# Reading a nanobody interface on PduH

The surface this nanobody covers on PduH, a protein from Mycobacteriales, runs from an acidic helix through a proline-bearing turn into a strand. Beside it lie a loop and a hydrophobic patch on another helix. All structures and outcomes here are computed, and none has been measured.

Target sequence, possibly one domain of the protein: MLVLSCAGGRVEDEVLAGIEEEGVPSIVERPRTQADAMELAQTAAGRSSLSVGVGIDAHGRVSVQQDKLPAPLSELASDGPAEPVIARILGHNAARIVVGIPLRTERLS

Starting nanobody: QLQLVESGGGLVQPGGSLRLSCEASGFTVSTSTMGWYRQAPGKQRELVAFITRGGVIAYADSVKGRFTISRDNAKNTVYLQMNSLRPEDTAIYYCAKFKGLGSRSYQSSADYWGKGTPVTVSS

The two are predicted to dock like this:
């Protein structure tokens, strides 16, 4: 799973911890151009063989996208800069989409 | 000393099958997420399948329904059964061990790779 992240920090660490806790392989890259979290996530999903991507923008917003969907996933994103607990849940849910298991529903119920 | 040895590659016609094996030493395969990468000439490495410690399995979209990953803990071995092979499956296939909880890498989540086993699908 590809994570396109503008900078290191608490939000990125929590997203990666969520992915690692599910056991799903990931790689982090720094984007060459600035874009919002949704654009970064869509680019990452399109480049990933697992067809799921995560974007973390310069403002600390997090988005999860899946390449095969007809429209972007708006519910798998933070509302503004992500709080650490939300970043962790989005990391878990990115991984859970890859493996096809139920999402954590705290923000999505 | 950790080691991963891939075998079972070769030349096969389109529509054919191959079974890749990855024998591990120096660690127990059931304690890590294990997976298969492939790299075609001039392309970046692509993750094709993985199996987690808990036995959760996922595949790349390009191989779903054709490839099956499995694990034999008694033999400390991971397998990739590749059916309905296509010319675009031609690559060197690498077995990989992925990092556990608390290990992070901005370059890759994989700790170790084998030397790879070449697979050629050609008519």
């Amino acid at each position: 799973m590809l994570v396109l992240s503008c900078a290191g920090g608490r939000v990125e660490d929590e997203v990666l911890a969520g992915i690692e806790e599910e056991g799903v392989p990931s790689i982090v890259e720094r984007p060459r151009t600035q874009a919002d979290a949704m654009e970064l996530a869509q680019t990452a999903a399109g480049r990933s063989s697992l067809s799921v991507g995560v974007g973390i923008d310069a403002h600390g917003r997090v988005s999860v996208q899946q390449d095969k969907l007809p429209a972007p996933l708006s519910e798998l994103a933070s509302d503004g800069p992500a709080e650490p607990v939300i970043a962790r849940i989005l990391g878990h849910n990115a991984a859970r989409i890859v493996v096809g298991i139920p999402l954590r529903t705290e923000r999505l119920s | 000393q950790l080691q991963l040895v891939e075998s079972g590659g070769g030349l096969v016609q389109p529509g054919g099958s191959l079974r890749l094996s990855c024998e591990a030493s120096g660690f127990t395969v059931s304690t890590s997420t294990m997976g298969w990468y492939r790299q075609a000439p001039g392309k970046q490495r692509e993750l094709v399948a993985f199996i987690t410690r808990g036995g959760v399995i996922a595949y790349a979209d390009s191989v779903k329904g054709r490839f099956t990953i499995s694990r034999d803990n008694a033999k400390n071995t991971v397998y990739l059964q590749m059916n309905s092979l296509r010319p675009e499956d031609t690559a060197i296939y690498y077995c990989a061990k992925f990092k556990g909880l608390g290990s992070r890498s901005y370059q890759s989540s994989a700790d170790y790779w084998g030397k790879g086993t070449p697979v050629t699908v050609s008519s």

Numbering is sequential along each chain and follows no antibody scheme. At the start, the binder's F50 rests among target V24, P25, L50, V98 and V99. Its framework hydrogen-bonds to target S49 and S51, while CDR3 reaches target E20 and S26. Each round alters the incumbent, the best design so far.

## Round 1: T33N/S103T

Q: What is the predicted binding consequence of T33N/S103T?

A: A large decline. In CDR1, T33 hydrogen-bonds to the backbone of target G23 and rests on P25, whereas S103 in CDR3 only grazes target E20. The variant cannot be placed reliably. T33N is the likelier cause, though the substitutions are not separated.

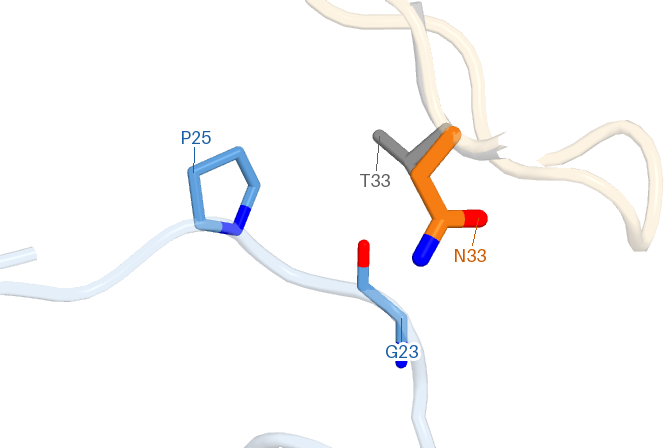
T33N near target G23 and P25, overlaid on the earlier pose, with the old side chain gray, the new one orange and target residues blue. Throughout, dashed lines are the polar contacts of just the one model drawn; the text goes by what most predictions agree on, which may be fewer bonds.

## Round 2: F50Y

Q: In the model, does F50Y tighten or loosen the complex?

A: It loosens it greatly, leaving no dependable pose. F50, in CDR2, sits among nonpolar target side chains. Tyrosine keeps the ring but adds a hydroxyl, which probably finds neither room nor a hydrogen-bond partner there.

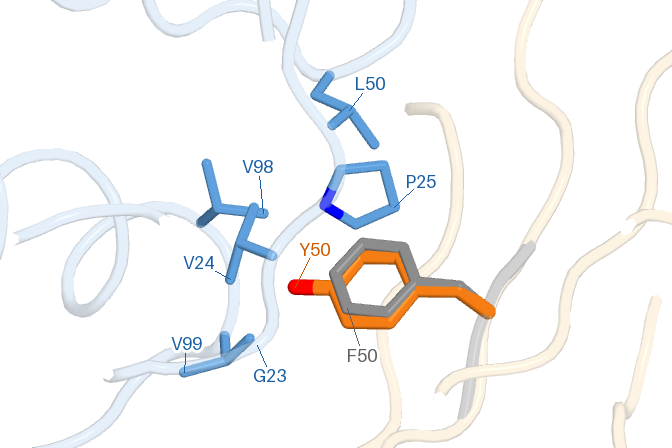
F50Y on the earlier pose, among target V24, P25, L50, V98 and V99.

## Round 3: L101R

Q: Would swapping the incumbent for L101R improve predicted binding?

A: No, it is a lateral change, and the incumbent stays. The CDR3 leucine lies against target E20 and E21, while arginine merely brushes E20. Despite the opposite charges, no salt bridge appears.

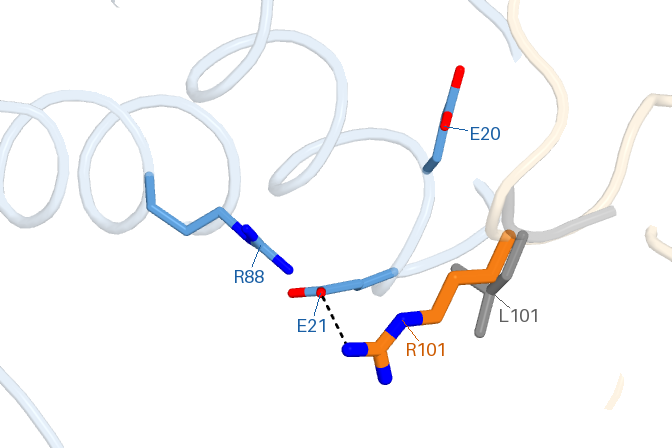
L101R with target E20, E21 and R88.

## Round 4: F98R

Q: If you try F98R, what outcome for binding do you anticipate?

A: A steep predicted decline. The CDR3 ring of F98 leans on target P25, and with arginine the binder's placement becomes uncertain. A flexible, charged side chain is presumably a poor partner for proline's hydrocarbon ring.

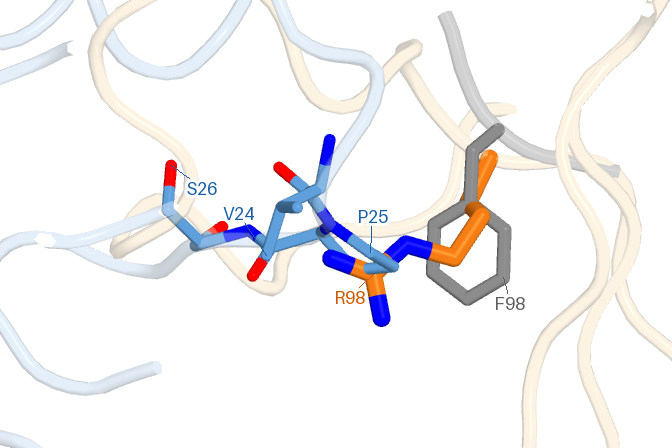
F98R on the earlier pose, beside target V24, P25 and S26.

## Round 5: F98I/S103T/S108G

Q: How would you sum up the modelled effect of F98I/S103T/S108G?

A: A large decline, with no trustworthy pose. Both CDR3 serines touch the target only lightly, S108 at the strand residues S26 and I27. Losing the ring against target P25 may matter most, but nothing isolates it.

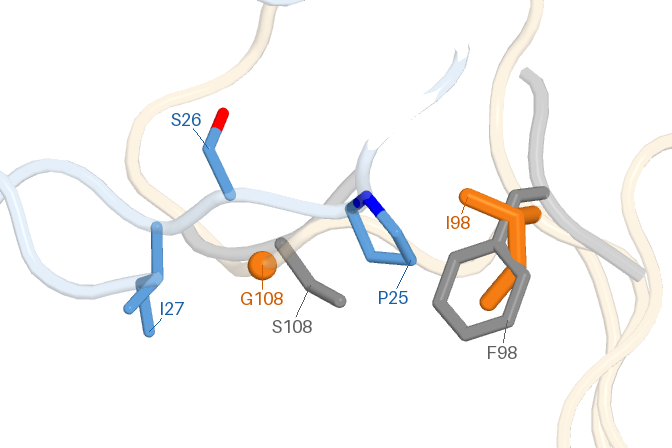
S108G and F98I with target P25, S26 and I27.

## Round 6: F50L/S109D

Q: Is the computed complex tighter or looser with F50L/S109D?

A: Much looser, and its geometry is unresolved. Leucine offers the hydrophobic patch less surface than phenylalanine. S109 hydrogen-bonds to the backbone of target S26 through both backbone and side chain, a role aspartate may fill poorly. Either substitution could be responsible.

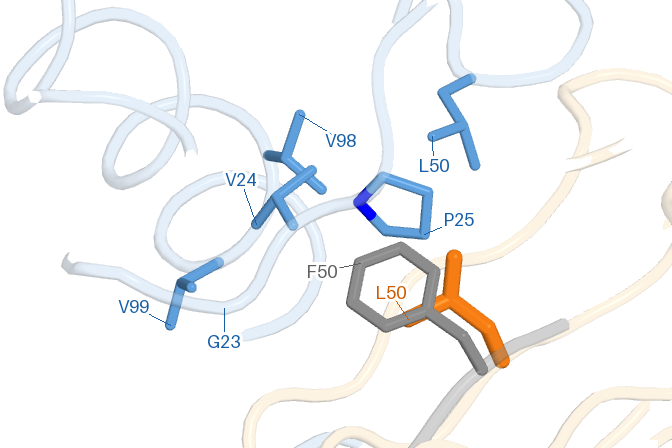
F50L among target V24, P25, L50, V98 and V99.

## Round 7: T33L/F98R/Q107G

Q: Would T33L/F98R/Q107G be expected to outdo the incumbent?

A: No, it is a major setback, without a credible pose. F98R already does comparable damage alone. Any effect of removing the T33 hydroxyl from target G23, or the faint touch of Q107 on target I27, is therefore hidden.

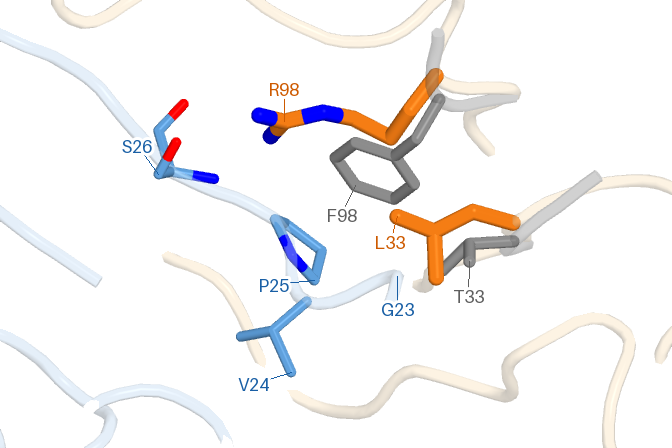
T33L and F98R on the earlier pose, along target G23 to S26.

## Round 8: A58G

Q: What do you expect A58G to do to binding?

A: The prediction is an improvement, and this variant becomes the incumbent. Alanine in CDR2 touches target V98 and V99, while glycine makes no lasting contact. The contacts do not explain the gain, though extra room or flexibility might let neighbours settle.

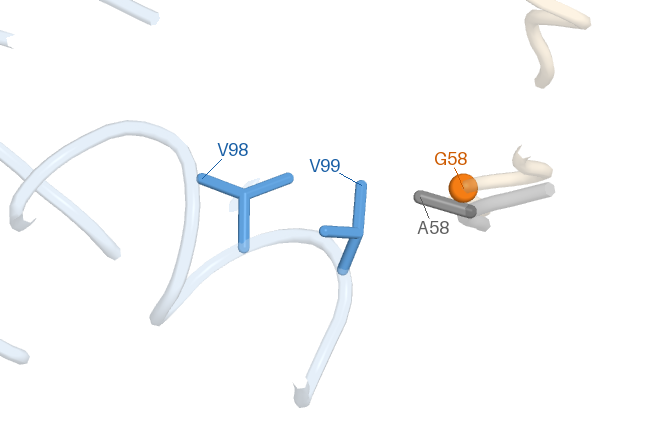
A58G beside target V98 and V99.

## Round 9: S32Y/L101P/R104Y

Q: Briefly, what does S32Y/L101P/R104Y mean for predicted binding?

A: Improvement, and all three are carried forward. In the A58G design, L101 has a backbone hydrogen bond to target E20 and rests on E21, while R104 lies against target L16. Their replacements only skim E20, and binder position 32 has no steady contact before or after. These sparser contacts leave the gain unexplained.

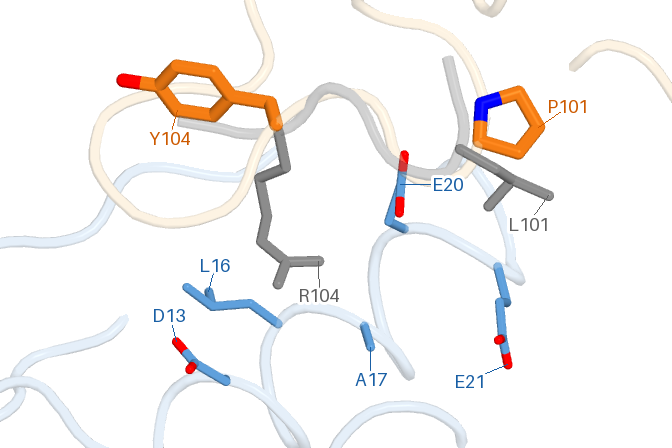
R104Y and L101P with target D13, L16, E20 and E21.

## Round 10: G100N/S105Y

Q: Does G100N/S105Y tighten or loosen the modelled complex?

A: It loosens it greatly. Binder position 100 loses a faint contact with target E20, and position 105 trades a light touch on target L16 for one on V28. The binder's P101 gains packing against E20. Such small shifts hardly account for the loss; perhaps the loop's shape needs glycine.

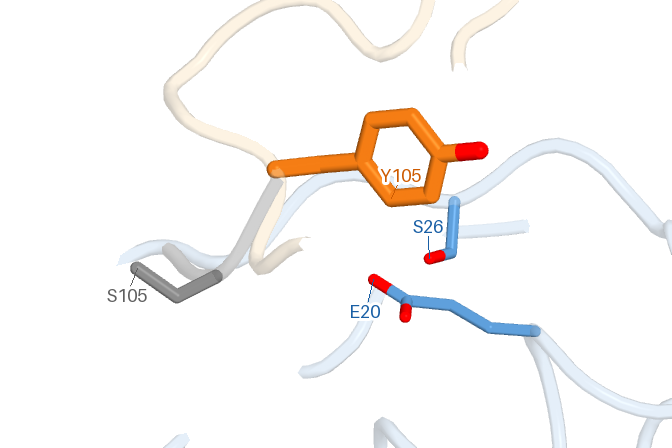
S105Y with target E20 and S26, the old binder overlaid on the new pose.

## Round 11: F50I

Q: Would replacing the incumbent with F50I help computed binding?

A: No, it is a severe setback, and no convincing pose remains. Isoleucine is nonpolar, but branched where phenylalanine is flat. The patch between target P25 and V99 appears to select for shape as well as hydrophobicity.

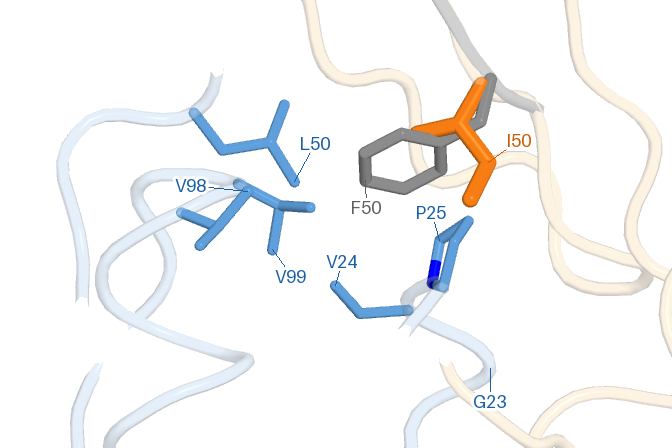
F50I on the earlier pose, among target V24, P25, L50, V98 and V99.

## Round 12: V56L/G102H/S105L

Q: What would you anticipate from V56L/G102H/S105L?

A: A decline in predicted binding. L56 in CDR2 keeps the contact with target V99 and adds I101. In CDR3, however, position 102 loses its backbone hydrogen bond to target E20, and position 105 leaves target L16. The lost bond may outweigh the added packing.

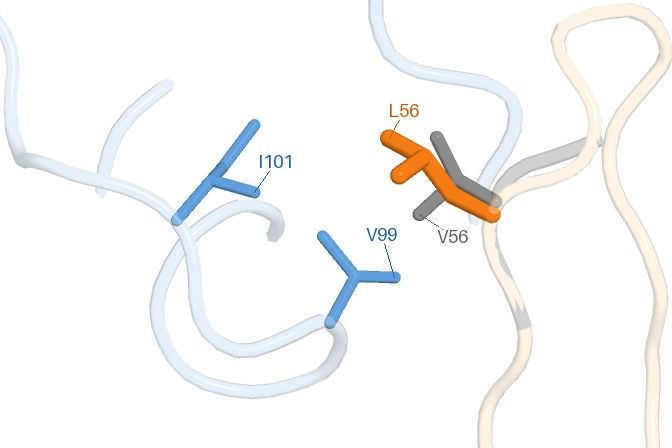
V56L with target V99 and I101.

## Round 13: F98H

Q: What is the predicted consequence of F98H?

A: Improvement. H98 joins the incumbent, still resting on target P25. Elsewhere, binder Y104 gains packing with target D13, and binder S108 loses it with target I27. Histidine keeps a flat ring, which arginine and isoleucine lack, so a ring may be what this position needs. Why it beats phenylalanine is less clear.

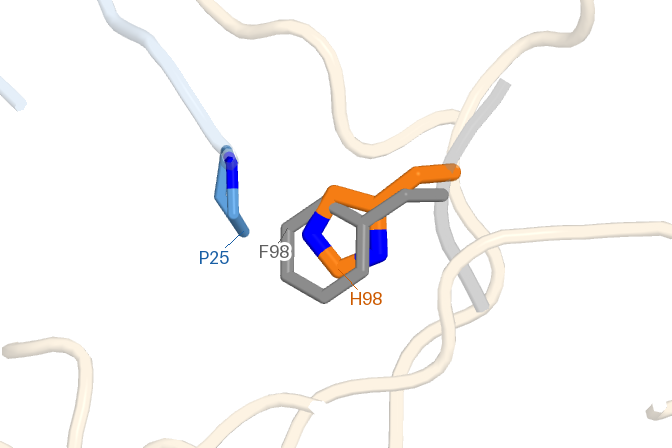
F98H beside target P25.

## Round 14: T33N/Y106V/S108G

Q: In the model, does T33N/Y106V/S108G tighten or loosen the complex?

A: It loosens it sharply. N33 touches target G23 but loses threonine's hydrogen bond there and its contact with P25. Binder positions 106 and 108 remain lightly engaged, yet Q107 between them loses its backbone bond to target V28. Both regions may contribute.

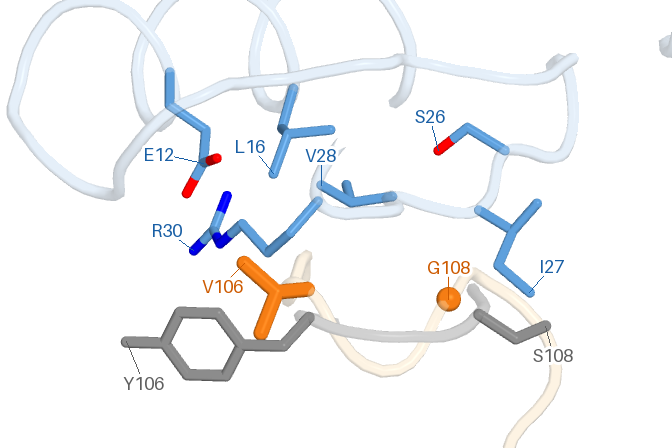
Y106V and S108G with target E12, L16, S26, I27, V28 and R30.

## Round 15: T33S

Q: Would trading the incumbent for T33S improve predicted binding?

A: No, it is a setback. Serine preserves the hydrogen bond to target G23 but gives up the packing against P25, and binder Y104 slips off target D13. Threonine's methyl group seems to matter alongside its hydroxyl, a combination that asparagine and leucine also lack.

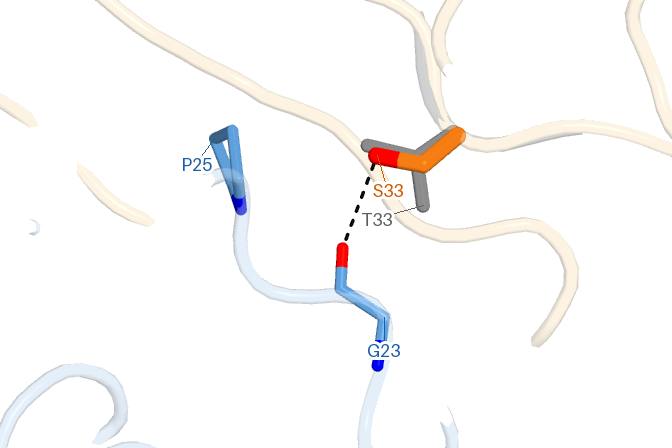
T33S with target G23 and P25.

## Round 16: P101Q/Y104R/S108G

Q: If you try P101Q/Y104R/S108G, what should happen to binding?

A: A decline is predicted. R104 forms a salt bridge with target D13 in place of tyrosine's packing against D13 and L16, while binder positions 101 and 108 stay peripheral. The backbone bond from Q107 to target V28 disappears again. Round 14 shares S108G, which makes it a suspect without proving the case.

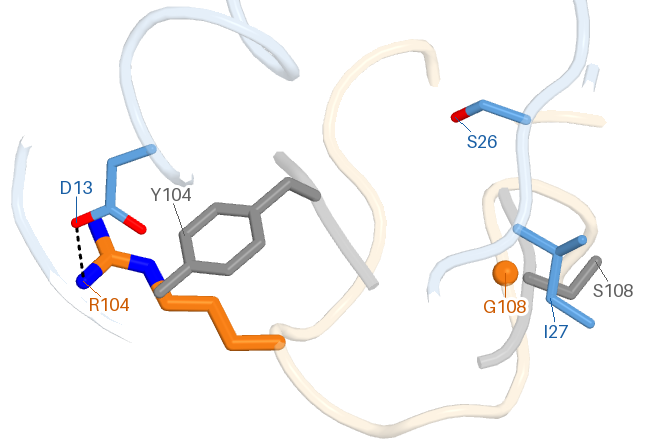
Y104R and S108G with target D13, S26 and I27, the old binder overlaid on the new pose.

## Round 17: F50I/P101Y/G102Y

Q: What is the short verdict on modelled binding for F50I/P101Y/G102Y?

A: A large decline, with no settled placement. F50I removes the ring from the hydrophobic patch and is very costly by itself. We therefore learn little about the tyrosines, which replace residues in glancing contact with target E20.

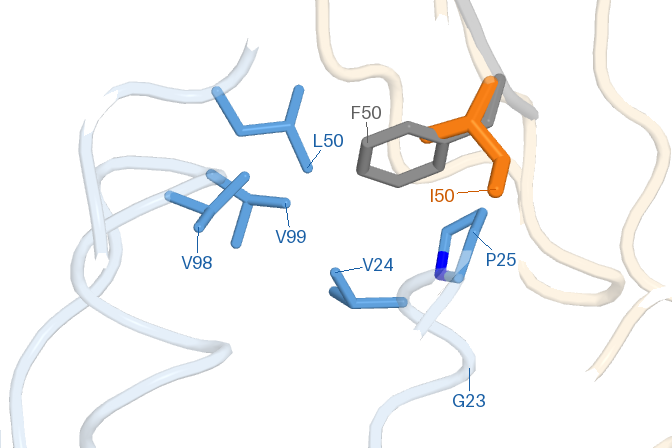
F50I on the earlier pose, with target G23, V24, P25, L50, V98 and V99.

## Round 18: T52S

Q: Does T52S tighten or loosen the computed complex?

A: Neither; it is about the same, so T52 stays. Either residue lets CDR2 rest against target G23, although binder Y104 loses its packing with target D13. Unlike the methyl at position 33, this one looks dispensable.

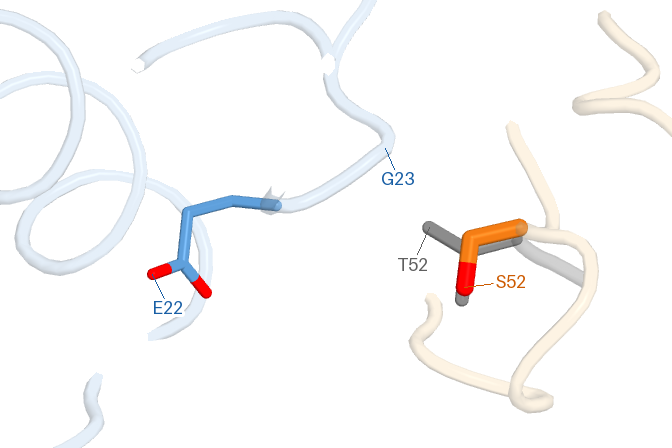
T52S with target E22 and G23.

## Round 19: P101L/Q107G

Q: Would swapping the incumbent for P101L/Q107G improve predicted binding?

A: Yes, and both substitutions are kept. L101 lies against target E20 and hydrogen-bonds to it through the backbone, and the backbones of binder S103 and Y104 now bond to E20 too. Y104 moves from target D13 and L16 to I19, while G107 retains the backbone bond to target V28. Replacing proline restores a backbone NH and may let the loop close around the glutamate, though glycine's flexibility could also contribute.

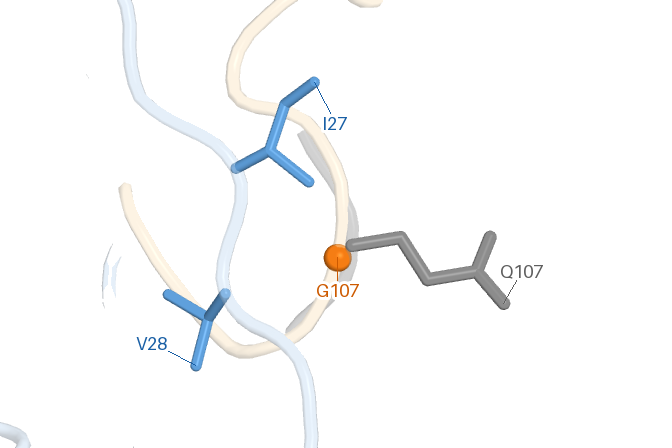
Q107G with target I27 and V28.

## The resulting design: S32Y/A58G/F98H/R104Y/Q107G

The round 19 variant is the best of the series. It has a confidently modelled interface and is predicted to bind far better than the start. Position 101 is back to its original leucine.

Final nanobody: QLQLVESGGGLVQPGGSLRLSCEASGFTVSTYTMGWYRQAPGKQRELVAFITRGGVIGYADSVKGRFTISRDNAKNTVYLQMNSLRPEDTAIYYCAKHKGLGSYSYGSSADYWGKGTPVTVSS

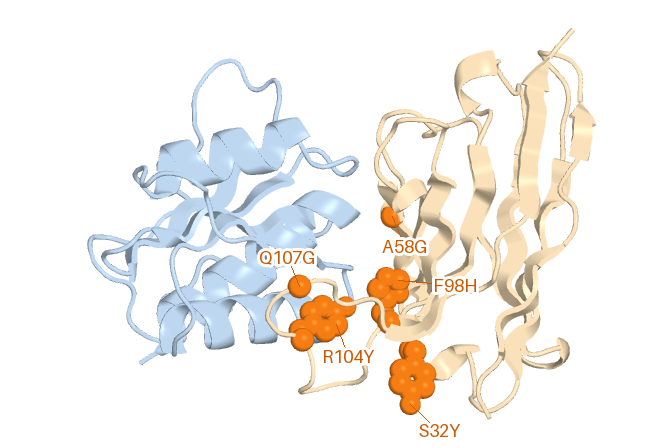
The whole final complex, with the target pale blue, the binder pale orange and side chains that differ from the start as orange spheres.

## What PduH wants from a binder

The predictions favor a closely fitted core around target P25. On the binder, that means phenylalanine at 50 for the hydrophobic patch, threonine at 33 to bond with target G23 while touching P25, and a flat ring at 98, preferably histidine. Nearby, glycine is favored over alanine at 58, and either threonine or serine serves at 52. Framework L47 and D61, never varied here, hold the loop around target S49.

In CDR3, the predictions favor backbone hydrogen bonds. Binder residues 101 to 104 gather around target E20, with leucine at 101 and tyrosine at 104 adding packing, while G107 and S109 pair with the target strand at V28 and S26.

They disfavor tyrosine or a branched aliphatic side chain at binder position 50, arginine at 98, and the replacements tried for T33. Changes to the binder's G100, G102 and S108 deserve caution, although they appear only in combinations. Finally, arginine at 101 or 104 shows no predicted advantage: this acidic helix seems to reward a well-placed backbone more than an opposite charge.